A site made of beta strands and loops poses a mixed chemical problem: a binder has to cover nonpolar side chains while compensating any polar groups it takes out of water. Here the site belongs to a DUF5666 domain-containing protein from Moraxella, and its partner is an 82-residue minibinder. Every structure and outcome below is a computed prediction, and nothing has been measured in an assay.

Target sequence: MSVTNAPKPTEQATIDTAQPSKVAPSEPSVFVVYSTNRRAEGNAALYTGTLNAKNGCLYIDDLLIVVTGLYVDWQNEPFWIGNNHGEKFALGDKVSVGGSQSNYDGYLANNIINIPNCKAEKVWLTIGIDKSFL

Starting binder: DNPGLFPFVRDARELRRILRRNKDVVDRYGLRGRVDAVYVLGDRVIFVVPLDDRYVYAYVVDKNGNVRVRRASRSAFPFRAR

Modelled complex:
């Protein structure tokens, strides 16, 4: 008991302080839709809006996020999405995304890995993400 | 999706109108000939100037003509106009 006491590693409380991406108490899992073939370049229209989740799916405003960029990284649980420069964003953040708007159609269904039951009229084909420019 | 969508101002005439409308910014920051793309985002205009393979400079011009210069990820602007 005492001789092997390593209470020094009781800093798991301090480790817990390093989780800045948590936005909800239950930390709901957010499924990020992504393309079967992610690219470094592509269309780069710009859209600025607020990241949010509906039914476990990621949106910017009302557009379903579909990651098509090689340099967009994410984690489903606890959720974050970010760029390859170390910037990470959470639900509720205002961000700017590069790419293009598209209607959902059979093309997307054939090019998306693990299509969830995510409802959308339109999607944002997301090739890059950054802090809001607005 | 339509791969013909261009992420920046799509019309050369409209681009020239935006540059003329913002001549004071273009002149102040020496942007002529350096801008890869122009974006209109709500009431703001963004002039994108290449920096390197990771970053661009974004000159964000608000409706009052105030300019913020920001280094931004090239991956948010992965298309070059030239």
């Amino acid at each position: 008991m005492s001789v092997t006491n390593a209470p020094k590693p009781t800093e798991q409380a301090t480790i817990d302080t390093a989780q800045p991406s948590k936005v909800a108490p239950s930390e709901p899992s957010v499924f990020v839709v992504y393309s079967t073939n992610r690219r470094a370049e592509g269309n780069a229209a710009l859209y600025t809006g607020t990241l949010n989740a509906k039914n476990g799916c990621l949106y910017i405003d009302d557009l379903l996020i579909v990651v098509t960029g090689l340099y967009v990284d994410w984690q489903n649980e606890p959720f974050w999405i970010g760029n390859n420069h170390g910037e990470k964003f959470a639900l509720g953040d205002k961000v700017s995304v590069g790419g293009s708007q598209s209607n959902y159609d059979g093309y997307l269904a054939n090019n998306i890995i693990n299509i969830p039951n995510c409802k959308a009229e339109k999607v944002w084909l997301t090739i890059g993400i950054d802090k809001s420019f607005l | 999706d339509n791969p013909g969508l261009f992420p920046f101002v799509r019309d050369a005439r409209e681009l020239r109108r935006i540059l003329r409308r913002n001549k004071d910014v273009v002149d102040r920051y020496g942007l002529r000939g350096r801008v890869d793309a122009v974006y209109v985002l709500g009431d703001r205009v963004i002039f994108v100037v290449p920096l390197d393979d990771r970053y661009v400079y974004a000159y964000v011009v608000d409706k009052n003509g105030n300019v913020r210069v920001r280094r931004a990820s090239r991956s948010a602007f992965p298309f070059r106009a030239r």

Each variant is compared with the working design, meaning the best one so far. The starting binder has no reliable placement on the target, so its residues have no contacts to report.

The first variant changes binder strand residues Tyr39 to Phe and Arg70 to Val, and loop residue Ala76 to Ser. It ranks about level with the start and is not kept. It does have a defined interface: Phe39 rests on target Ala45 and Leu46, and Val70 on target Phe133. Ser76 lies against target Gly128 and hydrogen bonds to Asp130 and the backbone of Ile129. Plausible contacts alone evidently do not guarantee a higher rank.

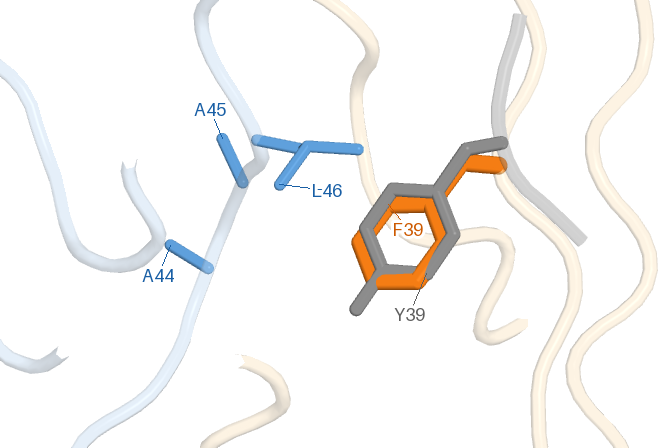
Binder Tyr39 to Phe is shown with target Ala44, Ala45 and Leu46, with the old side chain gray, the new one orange and target residues blue. In every panel, a dashed line is a polar contact in that particular model; some don't hold up in repeat predictions, and the text doesn't count them.

Next come two strand edits, Leu41 to Trp and Arg70 to Glu, which add bulk and reverse a charge. This variant ranks lower. It has no dependable pose, so there are no contacts to show which edit is responsible.

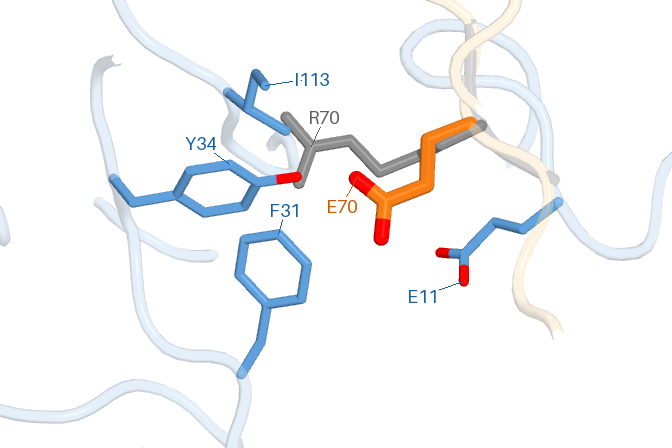
Binder Arg70 to Glu appears with target Glu11, Phe31, Tyr34 and Ile113, with the old binder overlaid on the new pose.

Another variant pairs Arg70 to Met with the loop edit Phe77 to Val, removing a charge and an aromatic ring. The pair ranks worse than the start. Its placement is uncertain, and the cost of either change cannot be separated out.

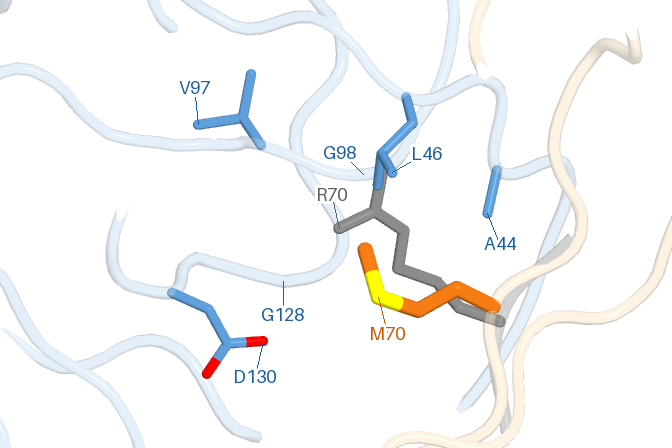
Target Leu46, Val97, Gly128 and Asp130 accompany binder Arg70 to Met, with the old binder overlaid on the new pose.

Asp1 to His and Ala76 to Asn, both in binder loops, are tried with Ser73 to His in a strand. Together they rank lower. All three new side chains can hydrogen bond, but without a settled pose none can be assigned a partner.

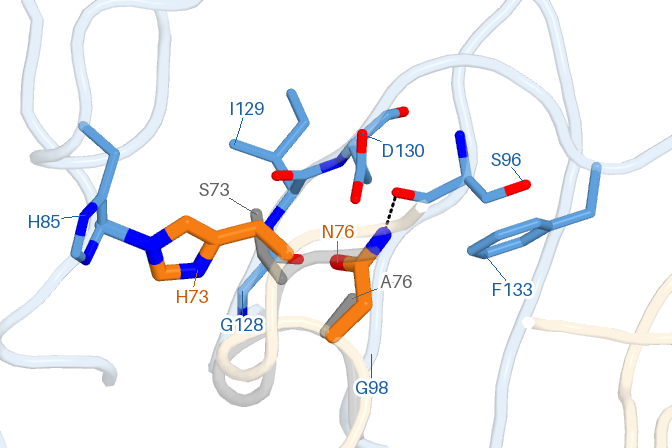
Binder Ala76 to Asn and Ser73 to His are drawn with target His85, Gly128, Asp130 and Phe133.

Three strand edits then rearrange the binder's charges: Tyr39 to Arg, Ala58 to Glu and Arg68 to Leu. The result ranks worse, and with its position on the target unresolved, contacts offer no explanation.

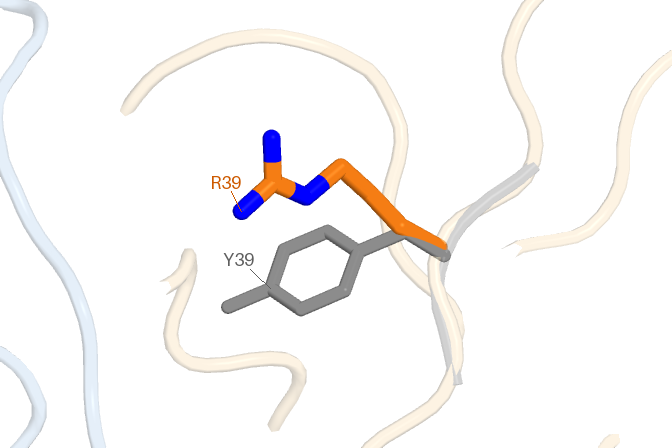
Binder Tyr39 to Arg is shown with the old binder overlaid on the new pose and no target residue close enough to draw.

The next variant combines Pro3 to Thr and Phe79 to Tyr in the loops with Arg70 to Trp. It ranks below the working design. Tryptophan offers a broad surface for packing, yet this combination finds no convincing place on the target.

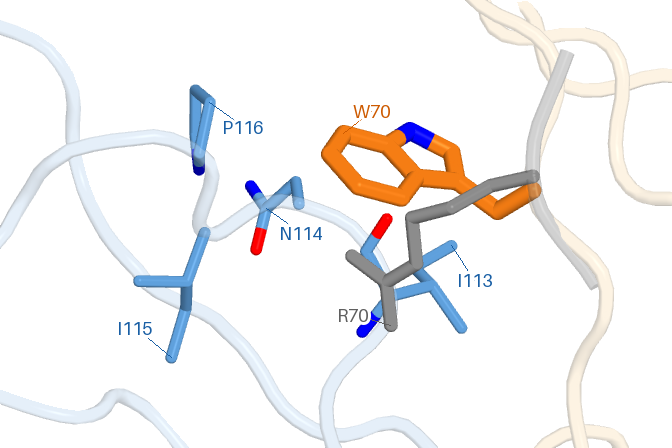
Binder Arg70 to Trp appears with target Ile113, Asn114, Ile115 and Pro116, with the old binder overlaid on the new pose.

Arg54 to Asn and Ser73 to Arg in effect move a positive charge from a binder loop to a strand. The variant ranks lower, and its pose is too uncertain to say why.

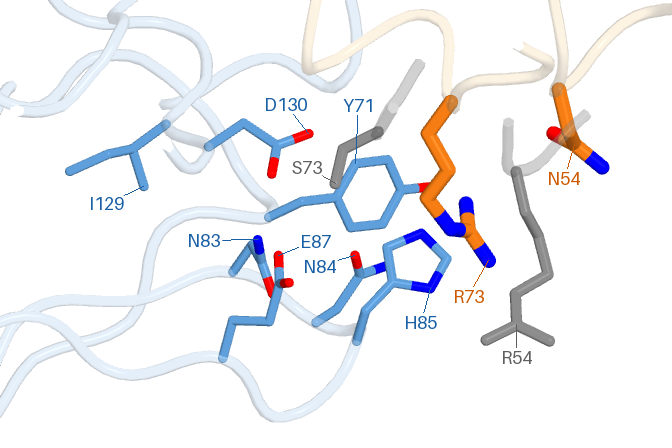
Binder Ser73 to Arg and Arg54 to Asn are shown with target Tyr71, His85, Glu87 and Asp130.

Asp1 to Arg, on its own, reverses the side-chain charge at the binder's N terminus. The rank is essentially unchanged and the placement still unclear, so the edit is left behind.

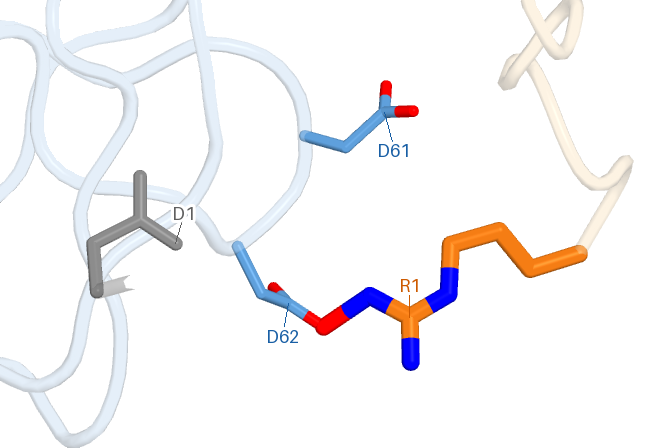
Target Asp61 and Asp62 are drawn with binder Asp1 to Arg, with the old binder overlaid on the new pose.

Pro78 to Leu swaps a rigid loop residue for a more flexible, hydrophobic one. This variant ranks about the same as the start, which remains the working design. No trustworthy pose emerges.

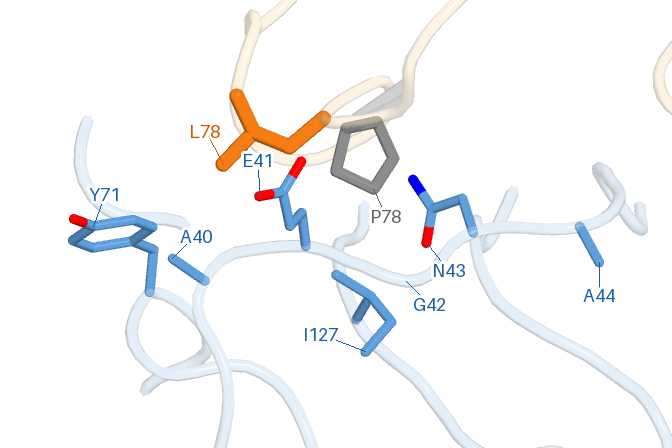
Binder Pro78 to Leu is shown with target Glu41, Asn43, Tyr71 and Ile127.

In the same loop, Ala76 to Val adds two methyl groups to a small side chain. The variant ranks higher and becomes the working design. The binder now has a defined pose, with Val76 against target Gly128, Ile129, Asp130 and Phe133. Because the edit is made alone, it earns the credit. Glycine has no side chain, so the target probably offers a shallow hollow at Gly128, which a compact, branched valine may fill better than alanine does.

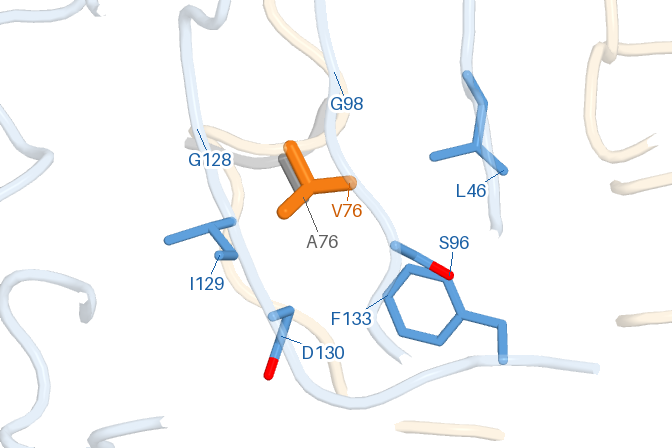
Binder Ala76 to Val appears with target Leu46, Gly128, Ile129, Asp130 and Phe133.

Arg70 to Lys is then combined with Val76 to Glu. In the working design, Arg70 lies on target Phe133 and hydrogen bonds to the backbone of Ser132, while Val76 covers the patch around target Gly128. This variant ranks far lower, and the defined pose disappears. A likely cause is that glutamate brings a negative charge into a partly buried spot beside target Asp130. Lysine also lacks arginine's flat guanidinium group, so either edit could contribute.

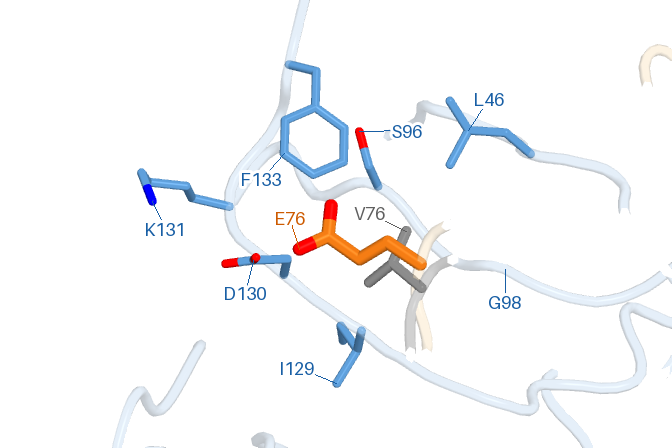
Binder Val76 to Glu is overlaid on the earlier design's pose, with target Leu46, Ile129, Asp130 and Phe133.

The following variant carries Asn2 to Ile, Gly4 to Phe and Phe77 to Val, all in loops. Asn2 has no consistent contact, Gly4 makes a backbone-to-backbone hydrogen bond with target Thr48, and Phe77 sits on target Leu46 and Phe133. The combination ranks far worse and cannot be placed reliably. Valine may be too short to span those two hydrophobic residues, and a ring at position 4 may disturb the backbone pairing. Both variants containing Phe77 to Val rank lower, though neither isolates it.

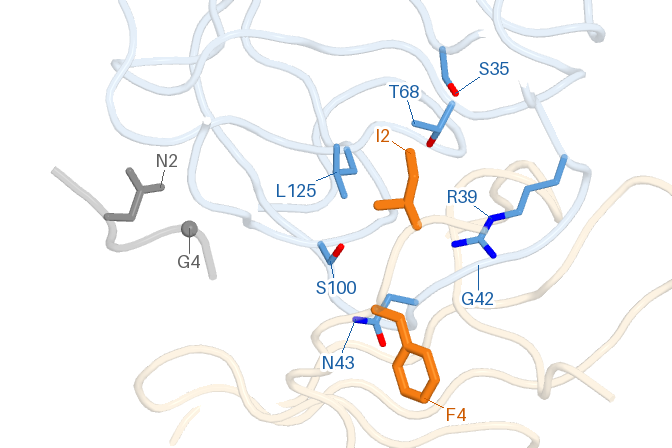
Binder Gly4 to Phe and Asn2 to Ile are overlaid on the earlier design's pose, with target Ser35, Arg39, Asn43 and Leu125.

Phe8 to Tyr in a loop comes with Ile46 to Tyr and Arg68 to Val in the strands. Beforehand, binder Phe8 contacts target Ala44, binder Ile46 grazes target Leu46, and binder Arg68 hydrogen bonds to the backbone of target Phe133. The rank falls, and the pose becomes uncertain. Valine cannot make that side-chain hydrogen bond, and the tyrosines may crowd nonpolar contacts, but these explanations cannot be told apart.

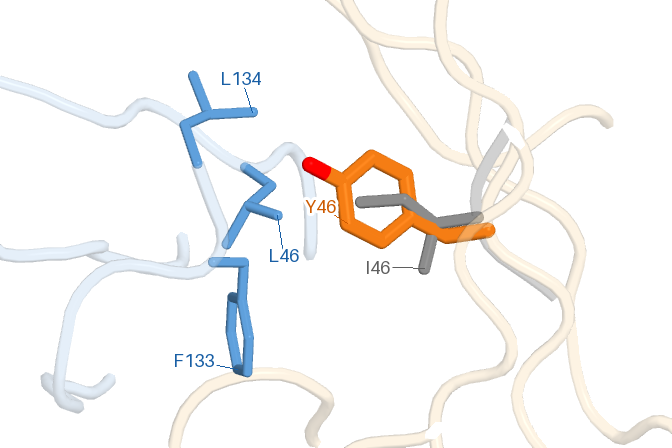
Binder Ile46 to Tyr is drawn with target Leu46, Phe133 and Leu134.

Two strand edits follow, Arg44 to Asn and Ala72 to Leu. Binder Arg44 only brushes target Leu134, whereas Ala72 sits against target Phe133. This variant ranks worse, with no clear placement. Leucine may be too large where a single methyl group already reaches the ring, although the edit at position 44 could also matter.

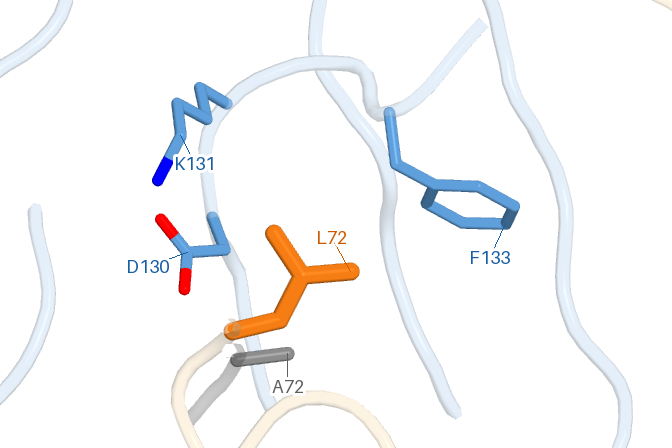
Target Asp130, Lys131 and Phe133 are shown with binder Ala72 to Leu.

Tyr55 to Phe and Tyr57 to Asp alter nearby positions on one binder strand. Tyr55 both leans on and hydrogen bonds to target His85, while Tyr57 has no lasting contact. The pair ranks better, and both edits join Val76 in the working design. Phe55 still meets His85, Asp57 has no steady partner, and elsewhere binder Pro78 gains a contact with target Asn43. The ring at position 55 thus seems sufficient without its hydroxyl, but the local contacts do not explain the gain, and neither edit can claim it alone.

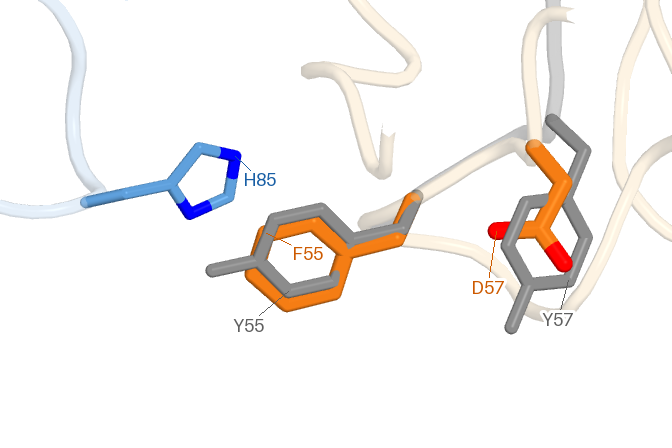
Binder Tyr55 to Phe and Tyr57 to Asp appear with target His85.

Asn2 to His is next tried with Val76 to Tyr. In the current working design, Asn2 touches target Tyr47, and Val76 touches target Leu46, Gly128 and Ile129. The variant ranks much lower and loses its defined pose. Tyrosine plausibly overfills the space that valine occupies, though a cost from His2 cannot be excluded.

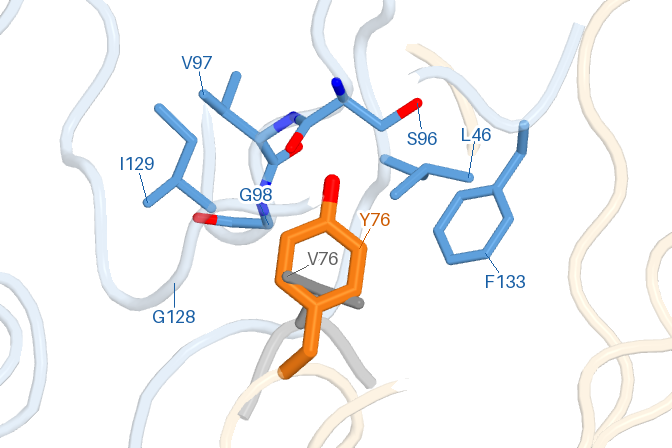
Binder Val76 to Tyr is shown with target Leu46, Gly128, Ile129 and Phe133.

Another variant makes three loop edits: Asn2 to Leu, Gly4 to Asn and Asp43 to Arg. Going in, Asn2 rests on target Tyr47, the Gly4 backbone pairs with that of target Thr48, and binder Asp43 has no regular contact. This one ranks far higher, and all three edits are kept.

Asn4 retains the backbone bond to Thr48, while neither Leu2 nor Arg43 holds a steady target contact. The new interactions lie elsewhere: binder Leu5 meets target Ala45, binder Phe8 forms a backbone-to-backbone hydrogen bond with target Ala44, and the backbone of binder Arg71 bonds to target Lys131. Meanwhile, binder Arg44 and Ile46 lose contact with target Leu134 and Phe133, respectively, and binder Arg70 loses a salt bridge to target Asp130. The edits may act indirectly, by seating the binder's first strand more fully along the target, but their individual shares are unknown.

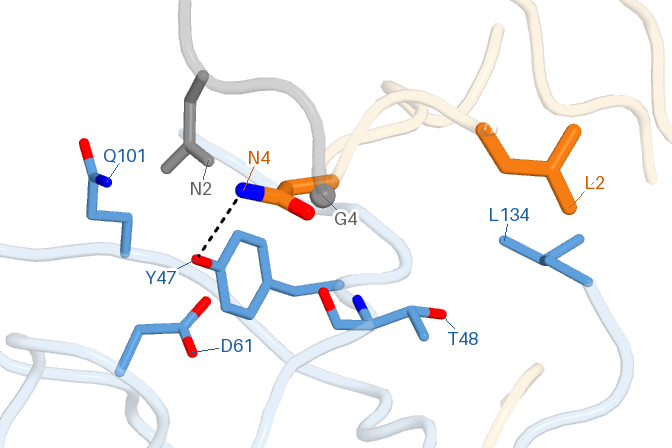
Binder Gly4 to Asn and Asn2 to Leu are drawn with target Tyr47, Thr48, Asp61, Gln101 and Leu134.

That variant is the best overall, ranking far above the start with a confidently predicted interface. It carries Asn2 to Leu, Gly4 to Asn, Asp43 to Arg, Tyr55 to Phe, Tyr57 to Asp and Ala76 to Val.

Final binder: DLPNLFPFVRDARELRRILRRNKDVVDRYGLRGRVDAVYVLGRRVIFVVPLDDRFVDAYVVDKNGNVRVRRASRSVFPFRAR

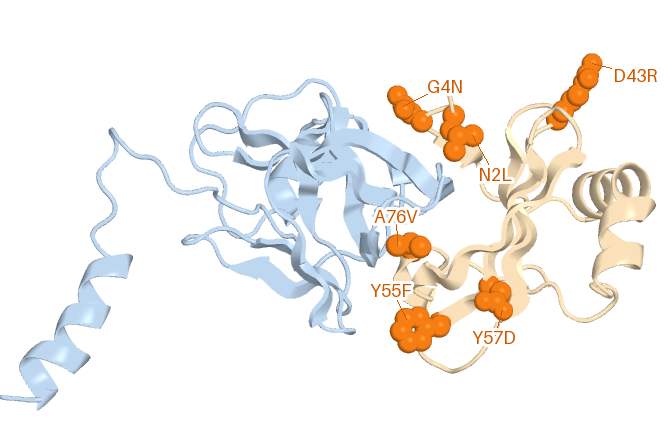
The whole final complex shows the target in pale blue and the binder in pale orange, with side chains that differ from the start as orange spheres.

For this target, the predictions favor backbone pairing supported by hydrophobic packing. Binder Asn4, Phe6 and Phe8 pair their backbones with target Thr48, Leu46 and Ala44, respectively. Alongside them, binder Leu5 covers target Ala45, Tyr47 and Trp124, and binder Tyr39 lies on target Ala45 and Leu46.

The clearest side-chain preference is for a compact, nonpolar residue at binder position 76, where valine meets target Leu46 and Gly128 through Asp130. The other preferences rest on modelled contacts and combined edits. They point to an aromatic ring at position 77 spanning target Leu46 and Phe133, a small residue at 72 against Phe133, and a ring at 55 beside target His85. Binder Ser73 adds hydrogen bonds to target His85 and Asp130, while binder Pro78 and Phe79 cover target Ile127.

The predictions disfavor combinations that put a negative charge or a large ring at binder position 76, shrink Phe77, or add bulk at position 72. No variant replacing binder Arg70 ranks higher, so it is reasonable to leave it against target Phe133, although its salt bridge to target Asp130 appears dispensable for predicted binding.